# Minibinder replacements against an ECF sigma factor

The target is the RNA polymerase sigma-70 factor, ECF subfamily, from Acidobacteriaceae.

Target sequence: MIKPPDPGQQSNREDRDSALARIAAEHARLLYRVAYGVLRHPQDAEDAVQDALVKLVRSDRWQAMENERAFLARTVWRTALDRQSARVVGLSDDADAVRLADARPTPEHAAAQNDERALLSELIDELPEELRQTLVLSAIEELSSREIGEVMGVPEGTVRTRLMRARGQLKDKFTERCVAGREVTASRGGGR

Starting binder: MKKRNKILKKILRAWFLVLAEIRLERRLKARAASGGHGESVEEIYEKTAEEVEEMFEKLVKKLE

A model of the two together, with the target as the first chain:
Amino acid sequence: MIKPPDPGQQSNREDRDSALARIAAEHARLLYRVAYGVLRHPQDAEDAVQDALVKLVRSDRWQAMENERAFLARTVWRTALDRQSARVVGLSDDADAVRLADARPTPEHAAAQNDERALLSELIDELPEELRQTLVLSAIEELSSREIGEVMGVPEGTVRTRLMRARGQLKDKFTERCVAGREVTASRGGGR
Amino acid sequence: MKKRNKILKKILRAWFLVLAEIRLERRLKARAASGGHGESVEEIYEKTAEEVEEMFEKLVKKLE
């Protein structure tokens, strides 16, 4: 009679389950930052991480992980993108009317309030999606360009090229908004 | 099915522990920025722990 599966078998399964839980805990802050970078809302980001973890375990895809950081980050990233698309569709019917009537700042309002962070966020949203997503992921210190490539499913060289283009477009847009703001102010103030 | 639920519960428990830390850090920073008005540090700790435990229990109940 060989060992009953009771204590040894149970302990080994619980050790593997505990290892997966430790891996999830180790990367939890990274996963939250990925979701928040896309969704920019704390509770939505929390929900996206939860959904991604539930889907991951139920699909058994976690059993095929080779690079756990990149795999988990990709899963959360896709989940967050899906949630973002659902929010945009749900807002599209009233988005322009809400934006015009809401307290959301216009370019003149932003200049009057002088919130560079709000302006930068608005300009990031104007980027092409591929560039915007590359920029968002690049702000996460834990992710290398190689890992961003694994998350997005593109070569590392493509990540570097997209990041260069994203930063360039963002800089140009920011300069255009600052120049436009100065031109309007100069006209009203009569210049020097 | 029971095996996946046990694994999922462990993963979710680990996530909720980190979530509690994330929420706590955010709330304590906001309290410091406001000059310490409102809830005490102890109240923030207790409220955060209760919220996260309730969220975990609700989610686990849905999985069963």

All structures and binding outcomes here are computed predictions, and none comes from an assay.

## Along the binder's first helix

Round 1 makes I7L+I11V in the binder's first helix, where I7 touches target D17 and I11 rests against target L20 and L53. In the prediction, this variant binds more strongly than the starting binder. L7 now also reaches target V57 and W62, and V11 adds target A21 and V57. The reshaped pair probably fits this hydrophobic patch better, though the credit cannot be divided. Both replacements enter the working design.

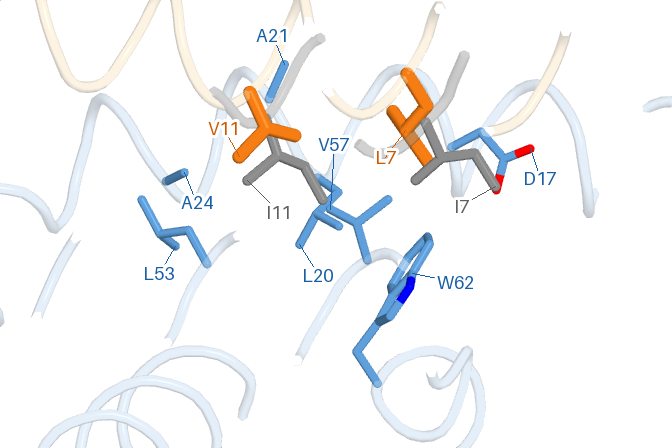
I7L+I11V beside target D17, L20, A21, L53, V57 and W62, with old side chains gray, new ones orange and target residues blue. Only one of the repeated predictions is pictured each time, with dashes for its possible hydrogen bonds; the text goes by what most predictions agree on, which may be fewer bonds.

Round 2 tries E25R+R26Y farther along the helix. E25 forms a salt bridge with target R29, and R26 forms one with target E46. The modeled complex suggests that the pair loosens binding, and it is dropped. R25 puts a positive charge beside target R29, while Y26 lies against target H109. The lost bridges and added repulsion likely outweigh new hydrogen bonds from binder K10 and W15.

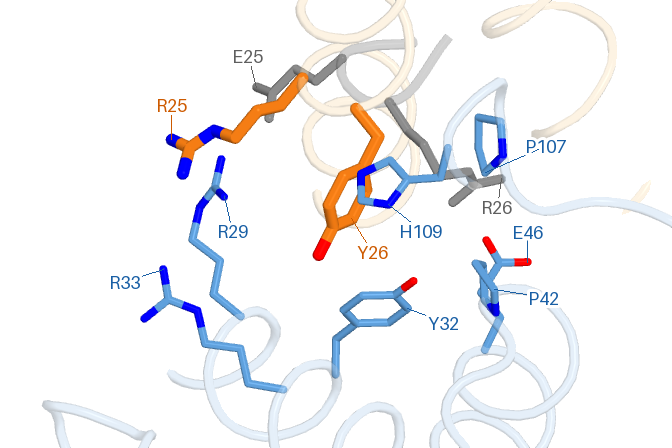
E25R+R26Y near target R29, E46 and H109.

Round 3 combines V18W+E25Q, changing a valine that touches target A28 and the glutamate paired with target R29. Introduced into the working design, they produce a predicted loss in binding and are not kept. W18 spreads over target A28, R29 and Y32, but Q25 has no lasting partner, and binder E21 and I22 lose hold of R29. The large ring may crowd that arginine away from its partners.

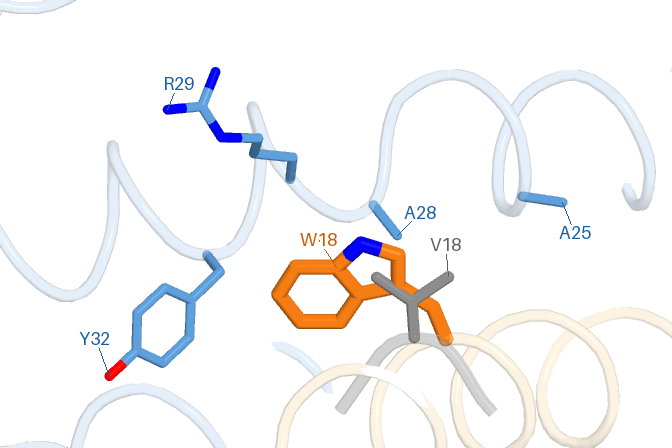
V18W among target A25, A28, R29 and Y32.

Round 4 makes L7F+L8F. L7 touches target D17, V57 and W62, and L8 touches target V54 and V57. The computed result is a large loss in binding relative to the working design, so the leucines stay. F7 adds target L20, and F8 trades target V54 for R58. Meanwhile binder V11 loses target L53 and binder L12 loses target V54, suggesting that the rings prop the helix off the patch.

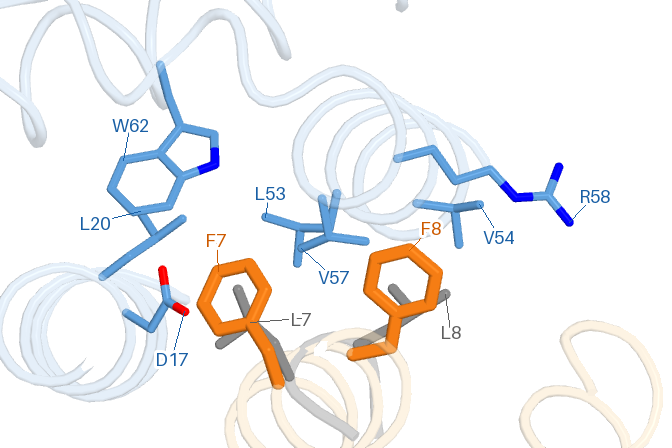
L7F+L8F with target L20, L53, V54, V57, R58 and W62.

## The hydrophobic patch and its surroundings

Round 5 introduces K9L+V41P, in the first and second helices, where neither original residue holds a contact with the target. With these replacements, the binder is predicted to bind better. The new residues also stay off the target. Elsewhere, binder L7, A14 and F16 pick up target L20, A21 and Q50 respectively, while binder L59 loses Q50. The effect may come through the binder's fold, since proline often suits the start of a helix, but the contacts do not establish a cause. Both join the working design.

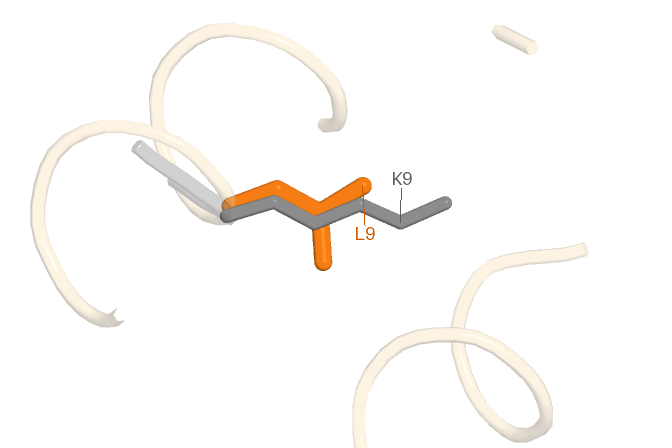
K9L, with no target residue close enough to draw.

Round 6 pairs L7H+E25Q. L7 sits among target D17, L20, V57 and W62, and E25 bridges to target R29. The variant seems, by prediction, to bind less strongly than the working design and is set aside. H7 hydrogen-bonds to target D17 but gives up the hydrophobic contacts, and Q25 only grazes R29. One hydrogen bond probably cannot repay these losses.

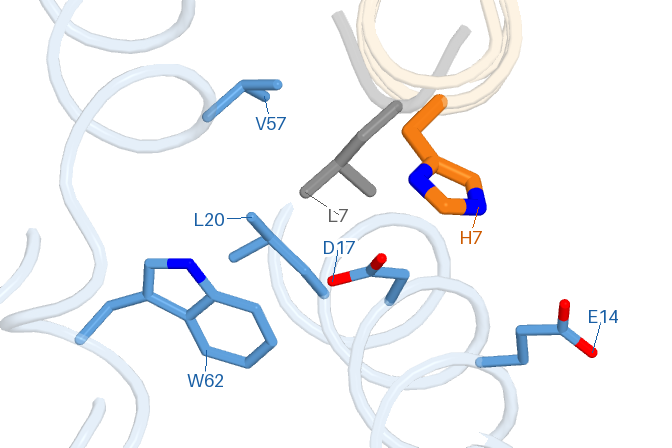
L7H near target D17, L20, V57 and W62.

Round 7 makes L7A+W15K, changing the same leucine and a tryptophan that spans target A28, Y32, E46, V49 and L53. Modeling suggests that binding loosens greatly, and neither replacement is kept. The binder can no longer be placed reliably, so there are no new contacts to interpret. Removing so much nonpolar surface plausibly leaves it unanchored, although neither position is tested alone.

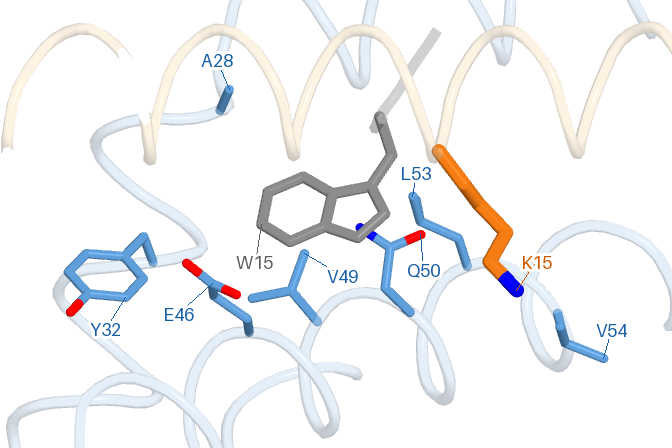
W15K with target A28, Y32, E46, V49 and L53.

## The second helix and the rim

Round 8 tries K2S+L63Y near the two ends of the binder, where neither residue engages the target. The pair produces no net change in predicted binding, and the working design stands. S2 remains free, and Y63, in the second helix, only brushes target V54 and R58, probably too lightly to matter.

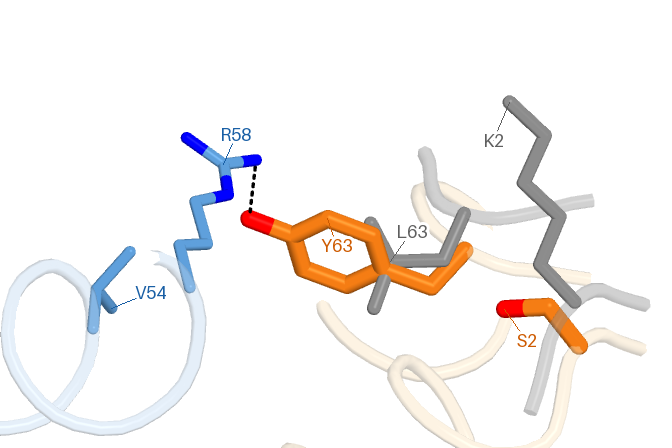
K2S+L63Y, with target V54 and R58.

Round 9 makes K58A+L63Y, both at second-helix residues without a stable target contact. Computed binding comes out about level with the working design, and the pair is not adopted. A58 stays clear of the target and Y63 again skims target V54 and R58, so the lysine appears dispensable.

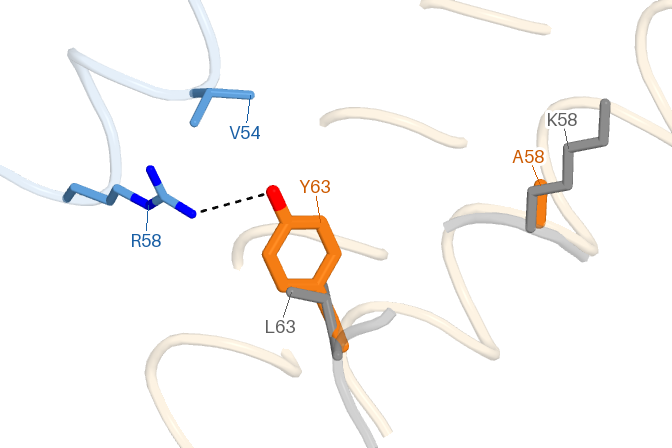
K58A+L63Y, with target V54 and R58.

Round 10 combines L8I+K29A in the first helix. L8 touches target V54 and V57, while K29 has no regular partner on the target. With both replaced, the binder is expected to bind about equally well, and the working design is unchanged. I8 keeps the leucine's contacts and A29 makes none. A similarly sized aliphatic side chain seems to serve at position 8.

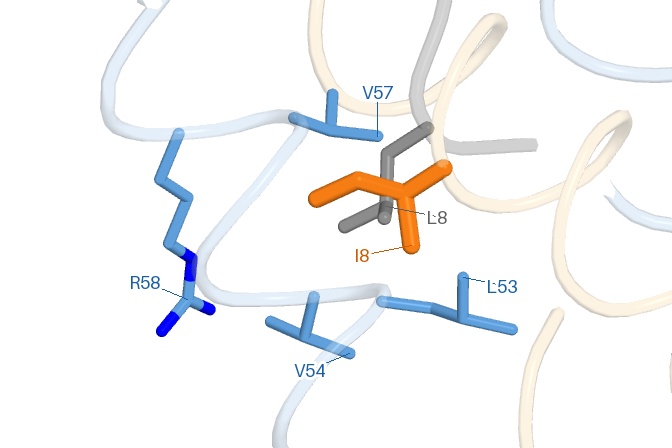
L8I beside target L53, V54, V57 and R58.

Round 11 makes K2S+K47Q, removing lysines from the opening loop and the second helix, both out of lasting contact with the target. Predicted binding seems about as strong as before, and neither is carried forward. The new residues make no contacts either, so these charges probably contribute little.

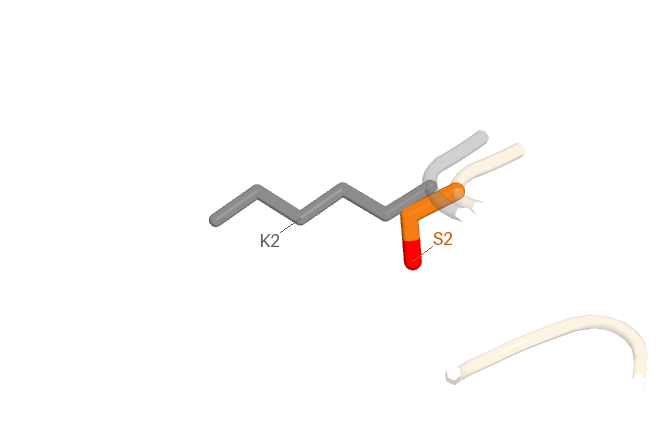
K2S, with no target residue near enough to show.

Round 12 tries L17A+E53A, one in each helix, at residues that do not engage the target. The modeled complex suggests essentially unchanged binding, and the original residues stay. Neither alanine reaches the target. Binder A14 loses its touch on target A21, apparently at little cost.

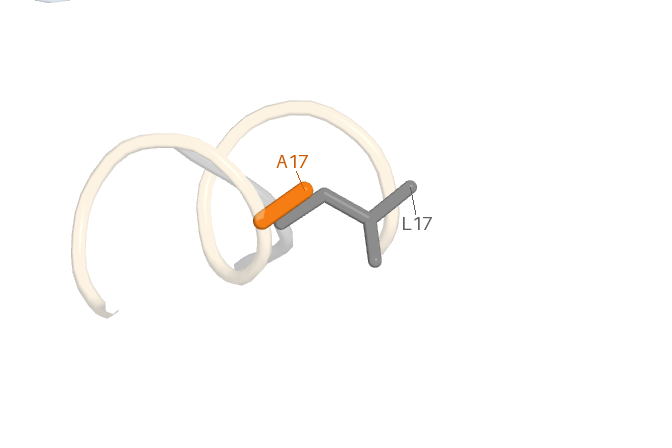
L17A, with no target residue within drawing range.

Round 13 brings together L8I+L63Y. L8 lies against target V54 and V57, and L63 is off the interface. The combination yields no net change in computed binding and is not kept. I8 preserves the contacts, and Y63 grazes target V54 and R58. Binder K10 and L59 gain target S18 and Q50, while binder L7 and F16 lose target W62 and Q50, shifts that may cancel.

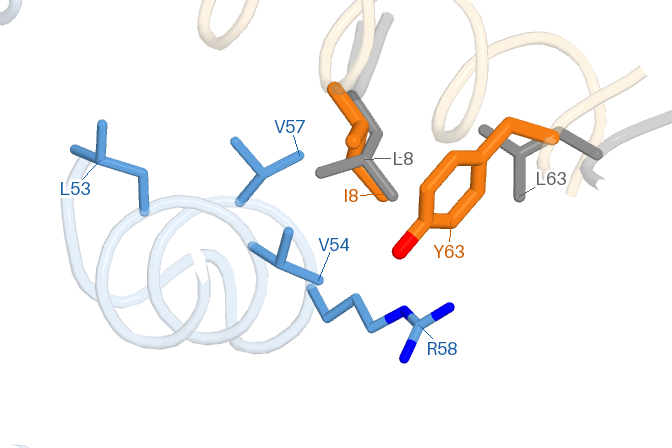
L8I+L63Y near target V54, V57 and R58.

## The charged edges of the first helix

Round 14 makes K10A+E21L. K10 leans on target A21, and E21 forms a salt bridge with target R29. The predicted result is a loss in binding relative to the working design, so both are discarded. A10 and L21 keep only a faint touch on those partners. The missing bridge is a likely cause, though the shortened side chain at position 10 may share the blame.

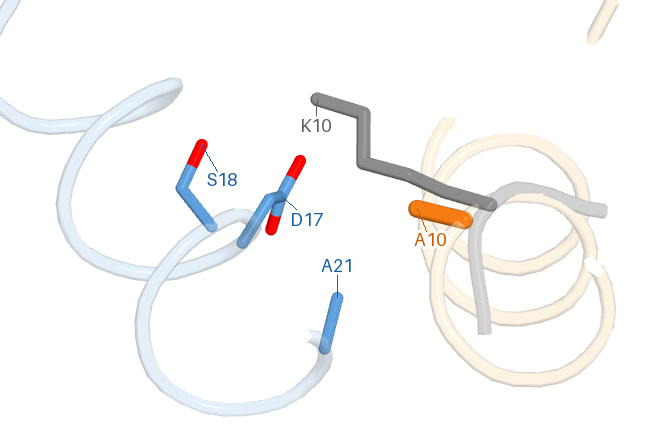
K10A near target D17, S18 and A21.

Round 15 pairs R4E+H37Y. R4 lies against target R58, and H37, in the connecting loop, has no target partner. The binder is predicted to bind about equally well, and the working design stays as it is. E4 keeps the contact with R58 and adds a salt bridge, while Y37 stays clear. The bridge may add little because water competes for charges at an interface's edge.

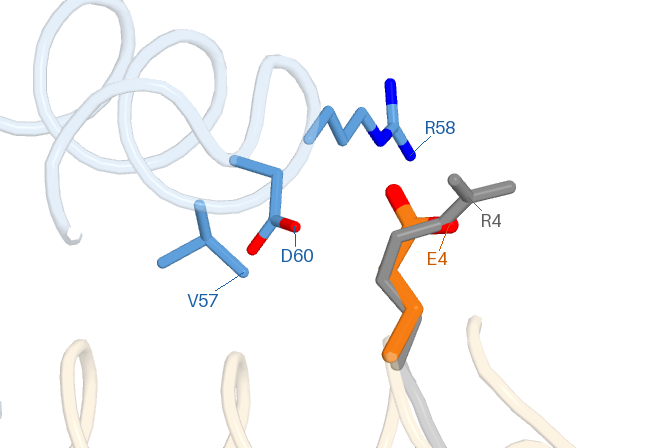
R4E beside target V57, R58 and D60.

Round 16 tries R4Y+R23K. R4 touches target R58, and R23 both rests against target E46 and forms a salt bridge with it. The variant appears in the model to bind less strongly and is dropped. Y4 leaves R58 and just brushes target V57, while K23 keeps the bridge without the close packing. Binder L7 and F16 also lose target W62 and Q50. Similar losses are tolerated in round 13, so poorer packing at position 4 or 23 is the likelier cause.

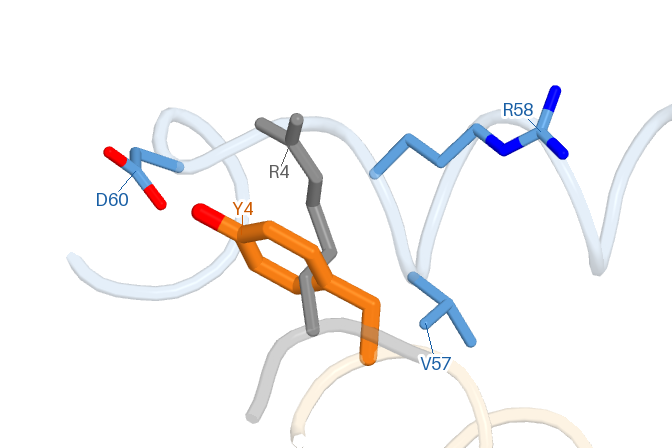
R4Y near target V57, R58 and D60.

Round 17 makes L8K+E21M. L8 covers target V54 and V57, and E21 pairs with target R29. The modeled complex suggests much looser binding, and the pair is not retained. K8 keeps only V57, M21 hardly meets R29, and binder R26 loses target P42. Putting a charge on the hydrophobic patch while removing a salt bridge probably harms both regions.

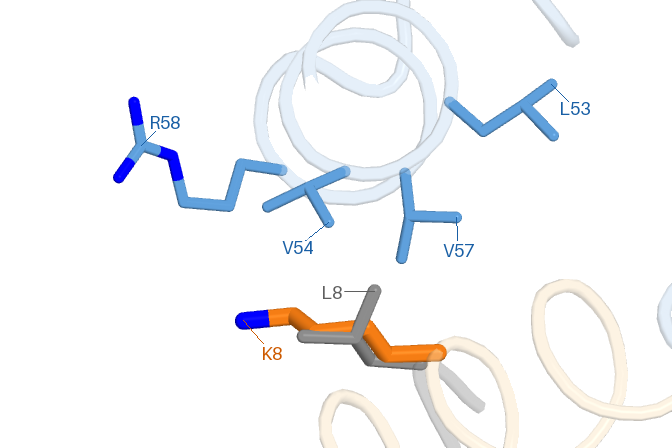
L8K beside target L53, V54, V57 and R58.

## The whole interface

The best design is the working design from round 5, carrying I7L+K9L+I11V+V41P. It is predicted to bind far better than the starting binder, with a confidently modeled interface.

Final binder: MKKRNKLLLKVLRAWFLVLAEIRLERRLKARAASGGHGESPEEIYEKTAEEVEEMFEKLVKKLE

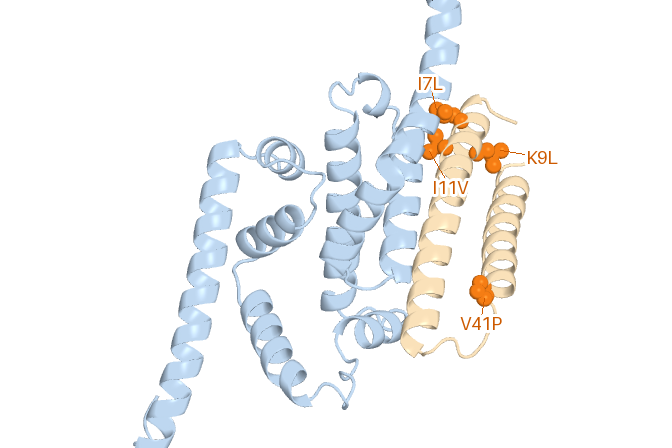
The final complex, with the target pale blue, the binder pale orange and side chains that differ from the start as orange spheres.

The predictions favor one helix carrying the interface, with aliphatic side chains on the target patch formed by L20, L53, V54, V57 and W62. On the binder, that means leucine at 7, leucine or isoleucine at 8 and valine at 11, alongside L12. Binder W15 spans the middle of the site, with V18 against target A25 and A28.

Farther along, the models favor complementary charges: glutamates at binder 21 and 25 for target R29, and arginines at 23 and 26 for target E46. Position 4 accepts arginine or glutamate. Most replacements away from the interface are neutral, although K9L and V41P help as a pair.

The changes to avoid, judged from paired replacements, are phenylalanines at 7 and 8, tryptophan at 18, small or polar residues at 7, lysine at 8 or 15, and anything that breaks the salt bridges to target R29 and E46.